Student: The target is the bromodomain of Bromodomain-containing factor 1 from Saccharomyces cerevisiae: KRLQQAMKFCQSVLKELMAKKHASYNYPFLEPVDPVSMNLPTYFDYVKEPMDLGTIAKKLNDWQYQTMEDFERDVRLVFKNCYTFNPDGTIVNMMGHRLEEVFNSKWADR

The starting binder is a nanobody, numbered sequentially rather than by an antibody scheme: QVQLQESGGGLVQAGGSLRLSCAASGNPLDLLLMGWYRQAPGKEREFVAAITIEGLTEYADSVKGRFTISRDNAKNTVYLQMNSLKPEDTAVYYCASIIRGYWGQGTQVTVSS

Predicted starting complex, target first:
Amino acid sequence: KRLQQAMKFCQSVLKELMAKKHASYNYPFLEPVDPVSMNLPTYFDYVKEPMDLGTIAKKLNDWQYQTMEDFERDVRLVFKNCYTFNPDGTIVNMMGHRLEEVFNSKWADR
Amino acid sequence: QVQLQESGGGLVQAGGSLRLSCAASGNPLDLLLMGWYRQAPGKEREFVAAITIEGLTEYADSVKGRFTISRDNAKNTVYLQMNSLKPEDTAVYYCASIIRGYWGQGTQVTVSS
Repeated sequence: KRLQQAMKFCQSVLKELMAKKHASYNYPFLEPVDPVSMNLPTYFDYVKEPMDLGTIAKKLNDWQYQTMEDFERDVRLVFKNCYTFNPDGTIVNMMGHRLEEVFNSKWADR
Repeated sequence: QVQLQESGGGLVQAGGSLRLSCAASGNPLDLLLMGWYRQAPGKEREFVAAITIEGLTEYADSVKGRFTISRDNAKNTVYLQMNSLKPEDTAVYYCASIIRGYWGQGTQVTVSS
């Protein structure tokens, strides 16, 4: 029962991150990076553990998280990958920081 | 489907200017981050400039101060104003929907010395 409430909270956080009100900065993170179509031939040299919000949504739906901390780790991984590939001062890096601020704000309510 | 069509390329002398246009169509959510890349013969395609739907811009160091990206959201058109052109700017320039992986066919820019 506490685990179900914890996972419902994680779903609400994820729903916020993916919401249309954040569309101007969340869209790079909604689906897996496709290095071929995006012309990013070195992406997997920098990012060894790809993660995105869509994959997280699927993992939540498929009961793949045992704790809130497991969910948080994957969300933080999305942003860590962003900062690893996109240096400070680039647009996608800034979008990542804006969305992580949303996450931090919602995550404080747990 | 997103379609992107570049225009405005050509031959210009060093120090000259060109303005590239990219007419875009398709789902507005696929046009939120648009940009320009270029590819010189024998080199990898490289980033030139990007612009968000809100007007925030990013430039490669090699073009800062010389190139200006802009967009007209009512016309779904992205522009690249290229000033103070150098022979090193010679390349095929591609318009892109950066996150979504859509590309135009490219327009040739040749800068003679």

Where do they meet?

Tutor: On a patch of target loops and helices. The binder's L32, I99 and R100 gather around target Y27, while its L33, T52, L56 and E58 lie against target I91. Binder E54 reaches target S24 and R98, and framework W103 meets target S37 and N39. All structures and outcomes here come from computation, with nothing measured in an assay.

Student: Taking the starting design as the template, what does R100P in CDR3 do?

Tutor: It gives a predicted gain and becomes the template. The arginine rests against target Y27, whereas with proline the backbone at this position hydrogen-bonds to target S37. Proline restricts backbone motion, so it may hold the loop in a shape suited to that bond.

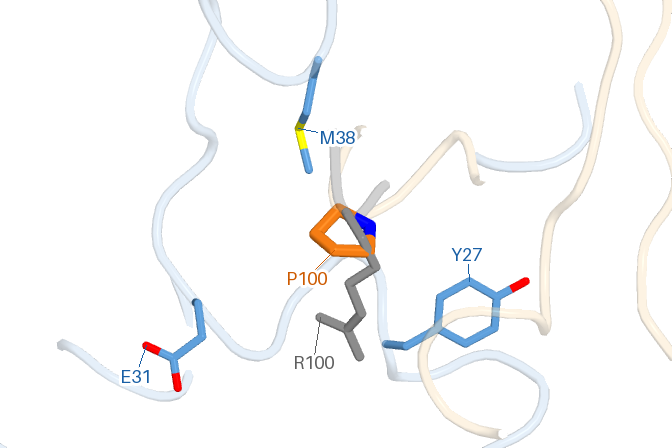
R100P is shown with target Y27, E31 and M38, with the old side chain in gray, the new one in orange and target residues in blue. The close-ups each come from a single predicted structure, whose polar contacts are dashed; only those that persist from model to model count as bonds in the text.

Student: How about L33P/A50P/G101T, with a substitution in each CDR?

Tutor: Predicted affinity falls sharply, and no reliable pose emerges. In the template, L33 touches target Y27 and I91, A50 grazes I91, and G101 brushes target S37 and M38. Prolines might disturb the strands supporting the loops, but the blame cannot be divided among these substitutions.

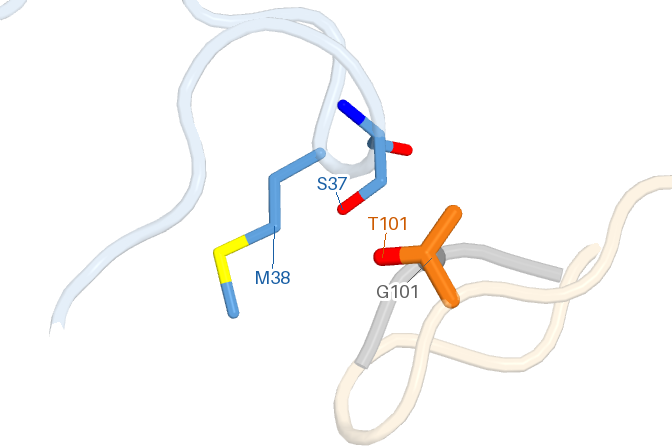
G101T is laid onto the earlier design's pose, beside target S37 and M38.

Student: What happens with I99Y in CDR3?

Tutor: This candidate ranks lower. Tyrosine keeps the isoleucine's contacts with target Y27, P28 and M38 and also reaches V92. Elsewhere, binder R45 picks up target N39, while binder E54 loses its packing with target S24. These changes don't clearly explain the loss, so we stay with the template.

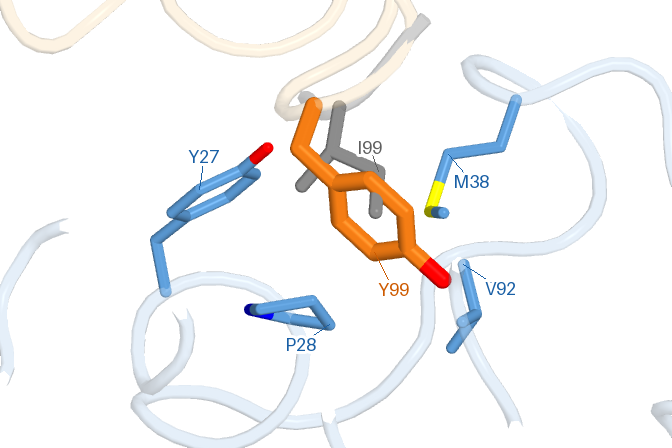
I99Y is shown among target Y27, P28, M38 and V92.

Student: And E54R/E58Y/P100I?

Tutor: That is a large predicted loss, with no dependable placement on the target. In the template, E54 bonds to target S24 and R98, E58 to the backbone of target I91, and P100 through its backbone to target S37. Arginine at 54 would face a like charge in R98, a plausible problem that this candidate doesn't isolate.

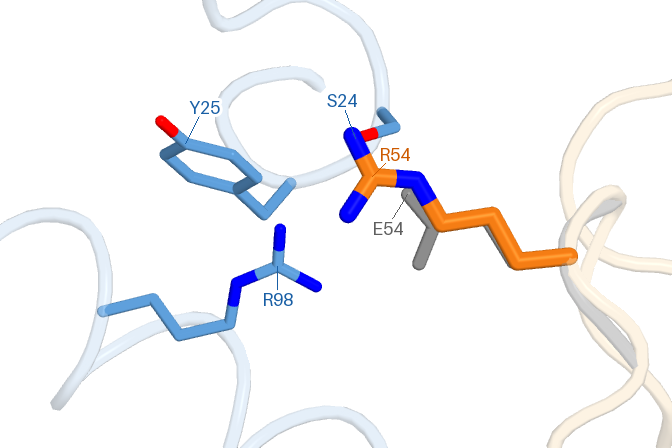
E54R is overlaid on the earlier design's pose, near target S24, Y25 and R98.

Student: What does L29D do in CDR1?

Tutor: The modelled interaction gets much weaker, and the pose becomes uncertain. L29 has no consistent contact with the target, so the contacts offer no explanation. Exchanging a hydrophobic side chain for a charged one may alter how CDR1 sits in this template.

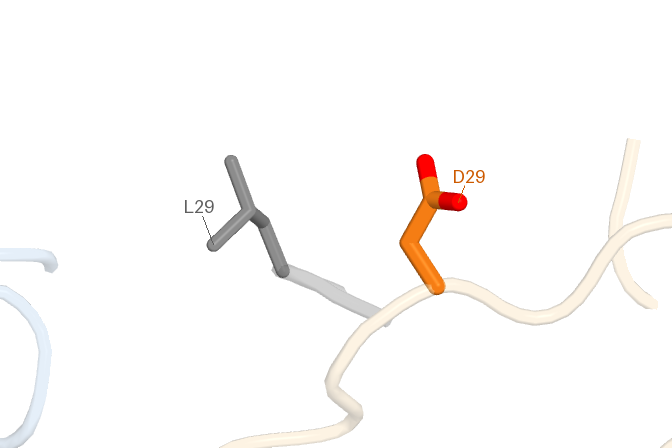
L29D is laid onto the earlier design's pose, with no target residue close enough to draw.

Student: Further along that loop, what about L32I?

Tutor: It ranks far lower. L32 lies against target Y27, and with isoleucine the complex is no longer confidently placed. The two are equal in size, but isoleucine branches right next to the backbone, which may suit this spot poorly.

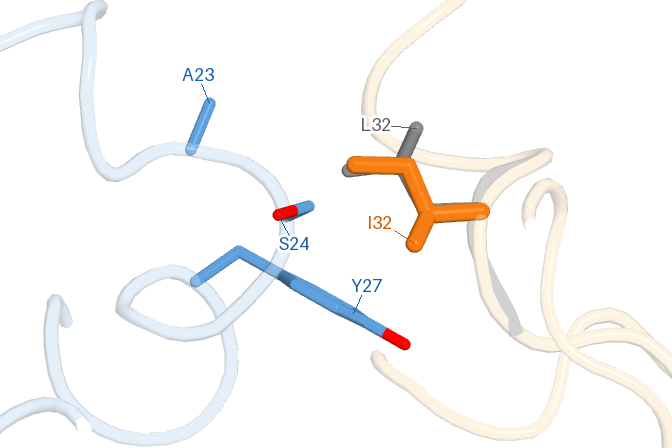
L32I appears with target A23, S24 and Y27.

Student: And L32W?

Tutor: It is predicted to bind much more weakly, again without a trustworthy pose. Tryptophan could in principle stack with target Y27, but its rigid double ring may be too bulky for the space leucine occupies.

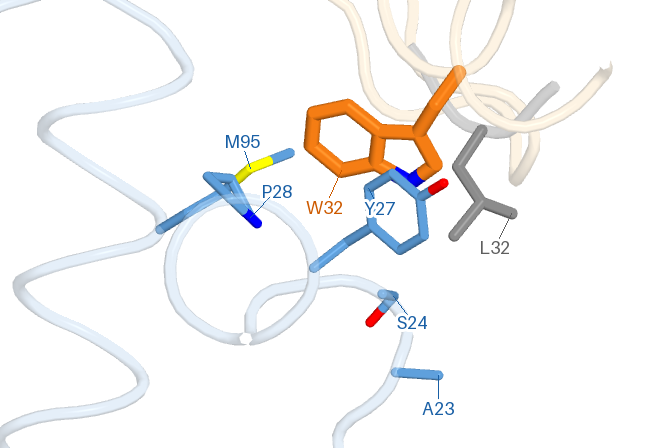
L32W appears with target A23, S24, Y27, P28 and M95.

Student: What comes of L29D/I99Y/P100R?

Tutor: Predicted affinity rises, making this the new template. D29 forms a salt bridge with target K20, where leucine had no steady partner. Y99 gives up target Y27, keeps P28 and M38, and adds L40 and V92. The restored R100 trades proline's bond to target S37 for packing against Y27 and a hydrogen bond to its backbone. In CDR1, the backbone of D30 now bonds to target Y27 and L32 reaches target A23, though binder E54 loses packing with target S24.

Each of these substitutions, taken alone against the proline template, ranks lower, counting the return to arginine as a step back to the starting design. The benefit therefore seems to depend on combining them, perhaps because CDR1 and CDR3 settle around Y27 together.

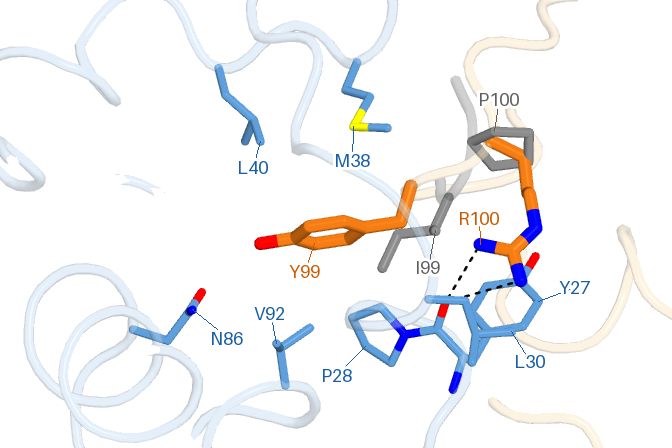
I99Y and P100R are shown with target Y27, P28, L30, M38, L40, N86 and V92.

Student: On that template, what does G101P do?

Tutor: It brings a large predicted loss and leaves no credible pose. G101 only skims target S37 and M38, but glycine takes little room and allows backbone angles that proline cannot adopt. Either property could matter here.

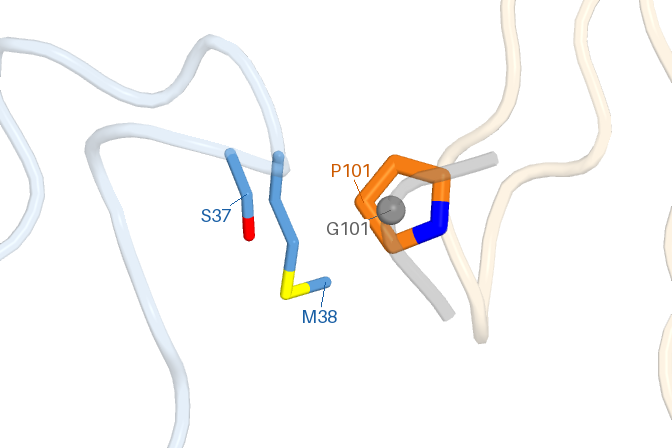
G101P is shown beside target S37 and M38.

Student: How does D30S fare?

Tutor: Predicted affinity is essentially unchanged, so the template keeps D30. Both residues hydrogen-bond to target Y27 through their own backbone, which probably explains why the side chain's charge is dispensable.

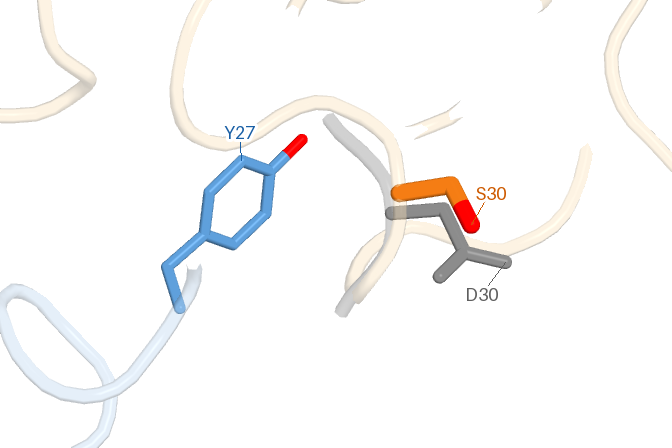
D30S is shown with target Y27.

Student: What about R100Q?

Tutor: The modelled interaction weakens greatly. Glutamine makes no lasting target contact, losing both arginine's packing with Y27 and its bond to that residue's backbone. Other contacts go too: binder D30 with target Y27, binder L32 with target A23, and binder Y99 with target L40, although Y99 now touches Y27. This suggests R100 helps organize both loops in this template.

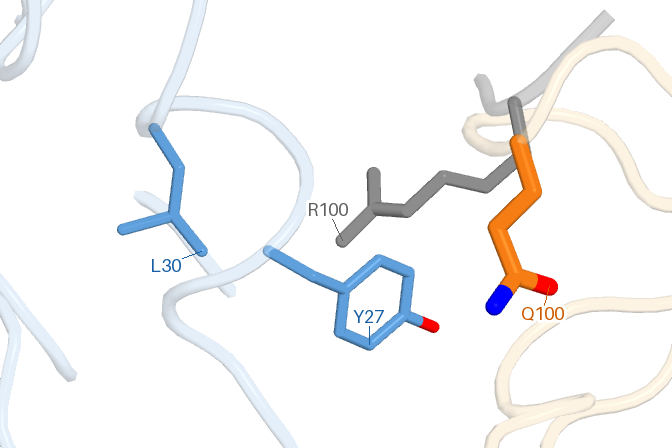
R100Q is drawn with target Y27 and L30.

Student: And R100F?

Tutor: This candidate also ranks far lower. Phenylalanine still lies against target Y27, but its ring cannot supply arginine's hydrogen bond. The same D30, L32 and Y99 contacts vanish, and new ones from binder Y99 to target Y27 and binder R45 to target N39 don't compensate. Packing alone seems insufficient here, with arginine offering both reach and a hydrogen-bond donor.

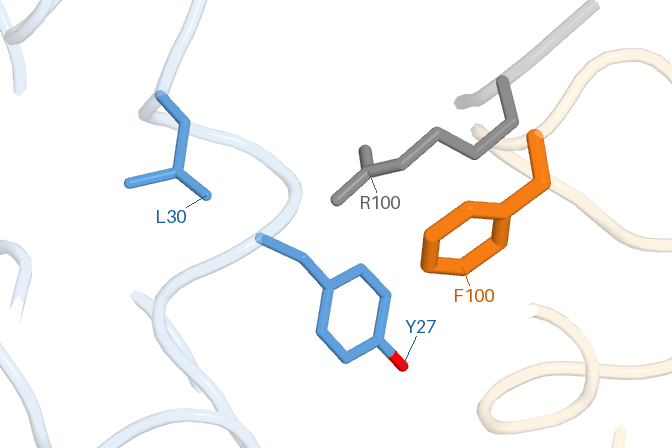
R100F is drawn with target Y27 and L30.

Student: What does G101L give?

Tutor: A steep fall in predicted affinity, with the binder's position unresolved. Leucine adds a sizeable side chain where glycine just brushes target S37 and M38, so it may crowd that stretch of the target.

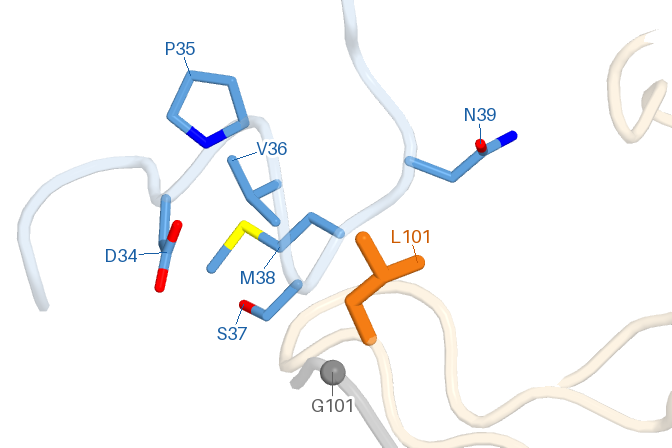
G101L is laid onto the earlier design's pose, near target D34, P35, V36, S37, M38 and N39.

Student: And G101F?

Tutor: It too is predicted to bind far more weakly, and no convincing complex forms. Proline, leucine and phenylalanine all replace glycine poorly beside target S37 and M38, which points to a need for its small size, its backbone freedom or both.

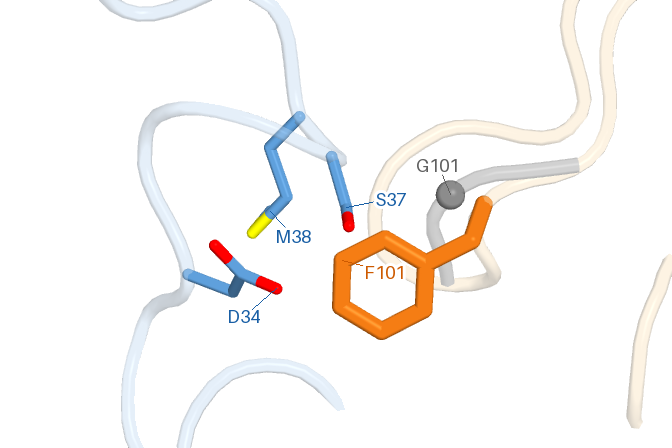
G101F is shown near target D34, S37 and M38.

Student: In CDR1, what about D30I/L31I/L32T?

Tutor: The result is a large predicted loss. I30 merely grazes target Y27, without D30's backbone bond, and I31 loses L31's faint contact with that tyrosine. T32 keeps Y27 but touches target S24 instead of A23. Binder I98 gains a backbone bond to Y27, evidently not enough. All three new residues branch next to the backbone and may reshape the loop, though none can be singled out.

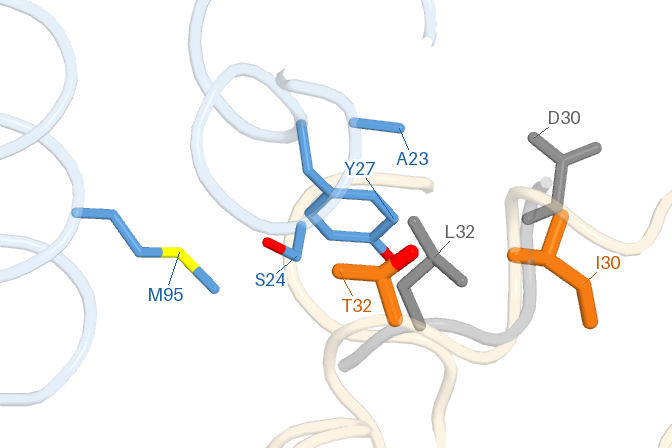
L32T and D30I are shown with target A23, S24, Y27 and M95.

Student: How does L32M turn out?

Tutor: It is predicted to bind more tightly and takes over as the template. Methionine keeps leucine's contact with target Y27 while letting go of A23. Binder E54 regains packing with target S24, and the backbone of binder I98 bonds to Y27. A flexible, unbranched chain may fit beside the tyrosine and let its neighbours settle. That agrees with the isoleucine and tryptophan results, though those come from an earlier template.

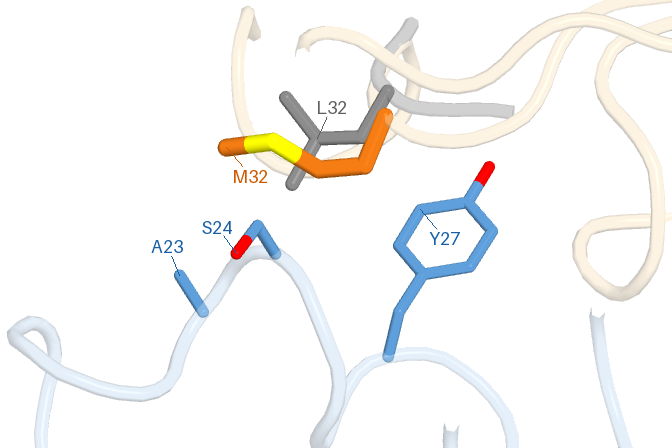
L32M is shown with target A23, S24 and Y27.

Student: What does I53Y do in CDR2?

Tutor: Predicted affinity falls, so I53 stays. Isoleucine lightly touches target S24, whereas tyrosine finds no stable partner, and the adjacent binder E54 loses its packing with S24. The larger ring may nudge this loop out of place.

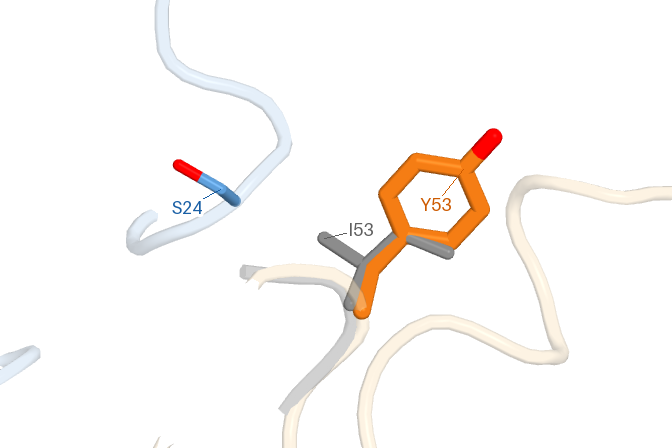
I53Y is drawn with target S24.

Student: And E54L?

Tutor: The modelled interaction gets much weaker. Leucine still rests against target S24 but loses glutamate's hydrogen bond to it and the salt bridge with target R98. Since the packing survives, the carboxylate's polar contacts are the likely source of this position's value.

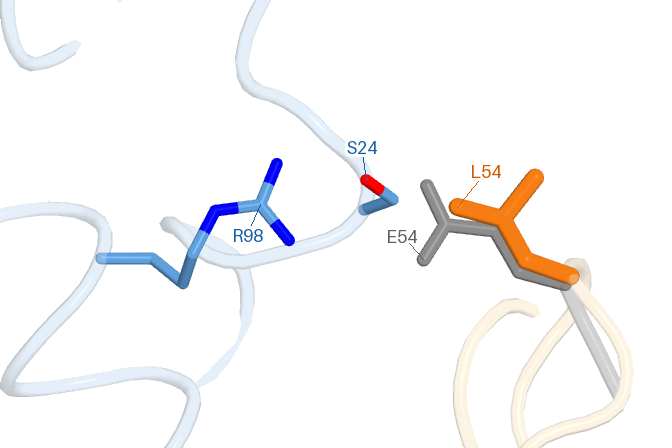
E54L is drawn with target S24 and R98.

Student: Which design ranks highest overall?

Tutor: The one carrying L29D/L32M/I99Y relative to the start, with arginine back at 100. It ranks far above the starting design and has a confidently predicted interface: QVQLQESGGGLVQAGGSLRLSCAASGNPDDLMLMGWYRQAPGKEREFVAAITIEGLTEYADSVKGRFTISRDNAKNTVYLQMNSLKPEDTAVYYCASIYRGYWGQGTQVTVSS

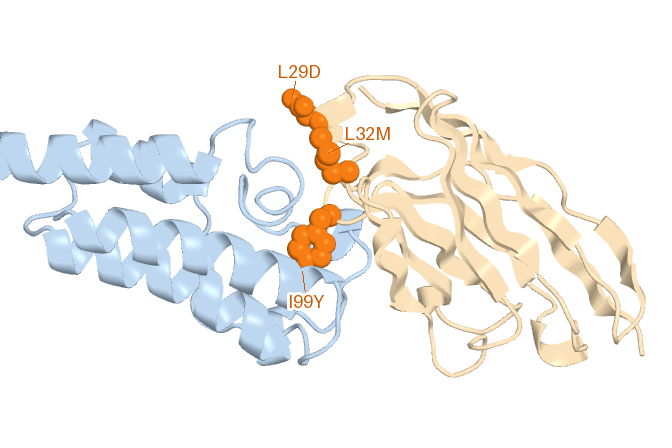
The whole final complex is shown with the target in pale blue, the binder in pale orange and the side chains that differ from the start as orange spheres.

Student: So what does this target want from a binder?

Tutor: The predictions favor surrounding target Y27. Binder M32, L33 and R100 lie against it, while D30, S97, I98 and R100 provide hydrogen bonds. Position 32 does best with a flexible hydrophobic chain, and position 30 accepts serine as readily as aspartate. Acidic residues at 29 and 54 pair with target K20 and R98, and Y99 covers target P28, L40 and V92. However, D29 and Y99 are favored only as a set with R100.

Binder L33, T52, L56 and E58 cover target I91, and W103 meets target S37 and N39, though none is tested by a single substitution. The predictions argue against replacing G101 with proline or a bulky residue, putting isoleucine or tryptophan at 32 or tyrosine at 53, removing the carboxylate at 54, and giving up R100 once D29 and Y99 are in place.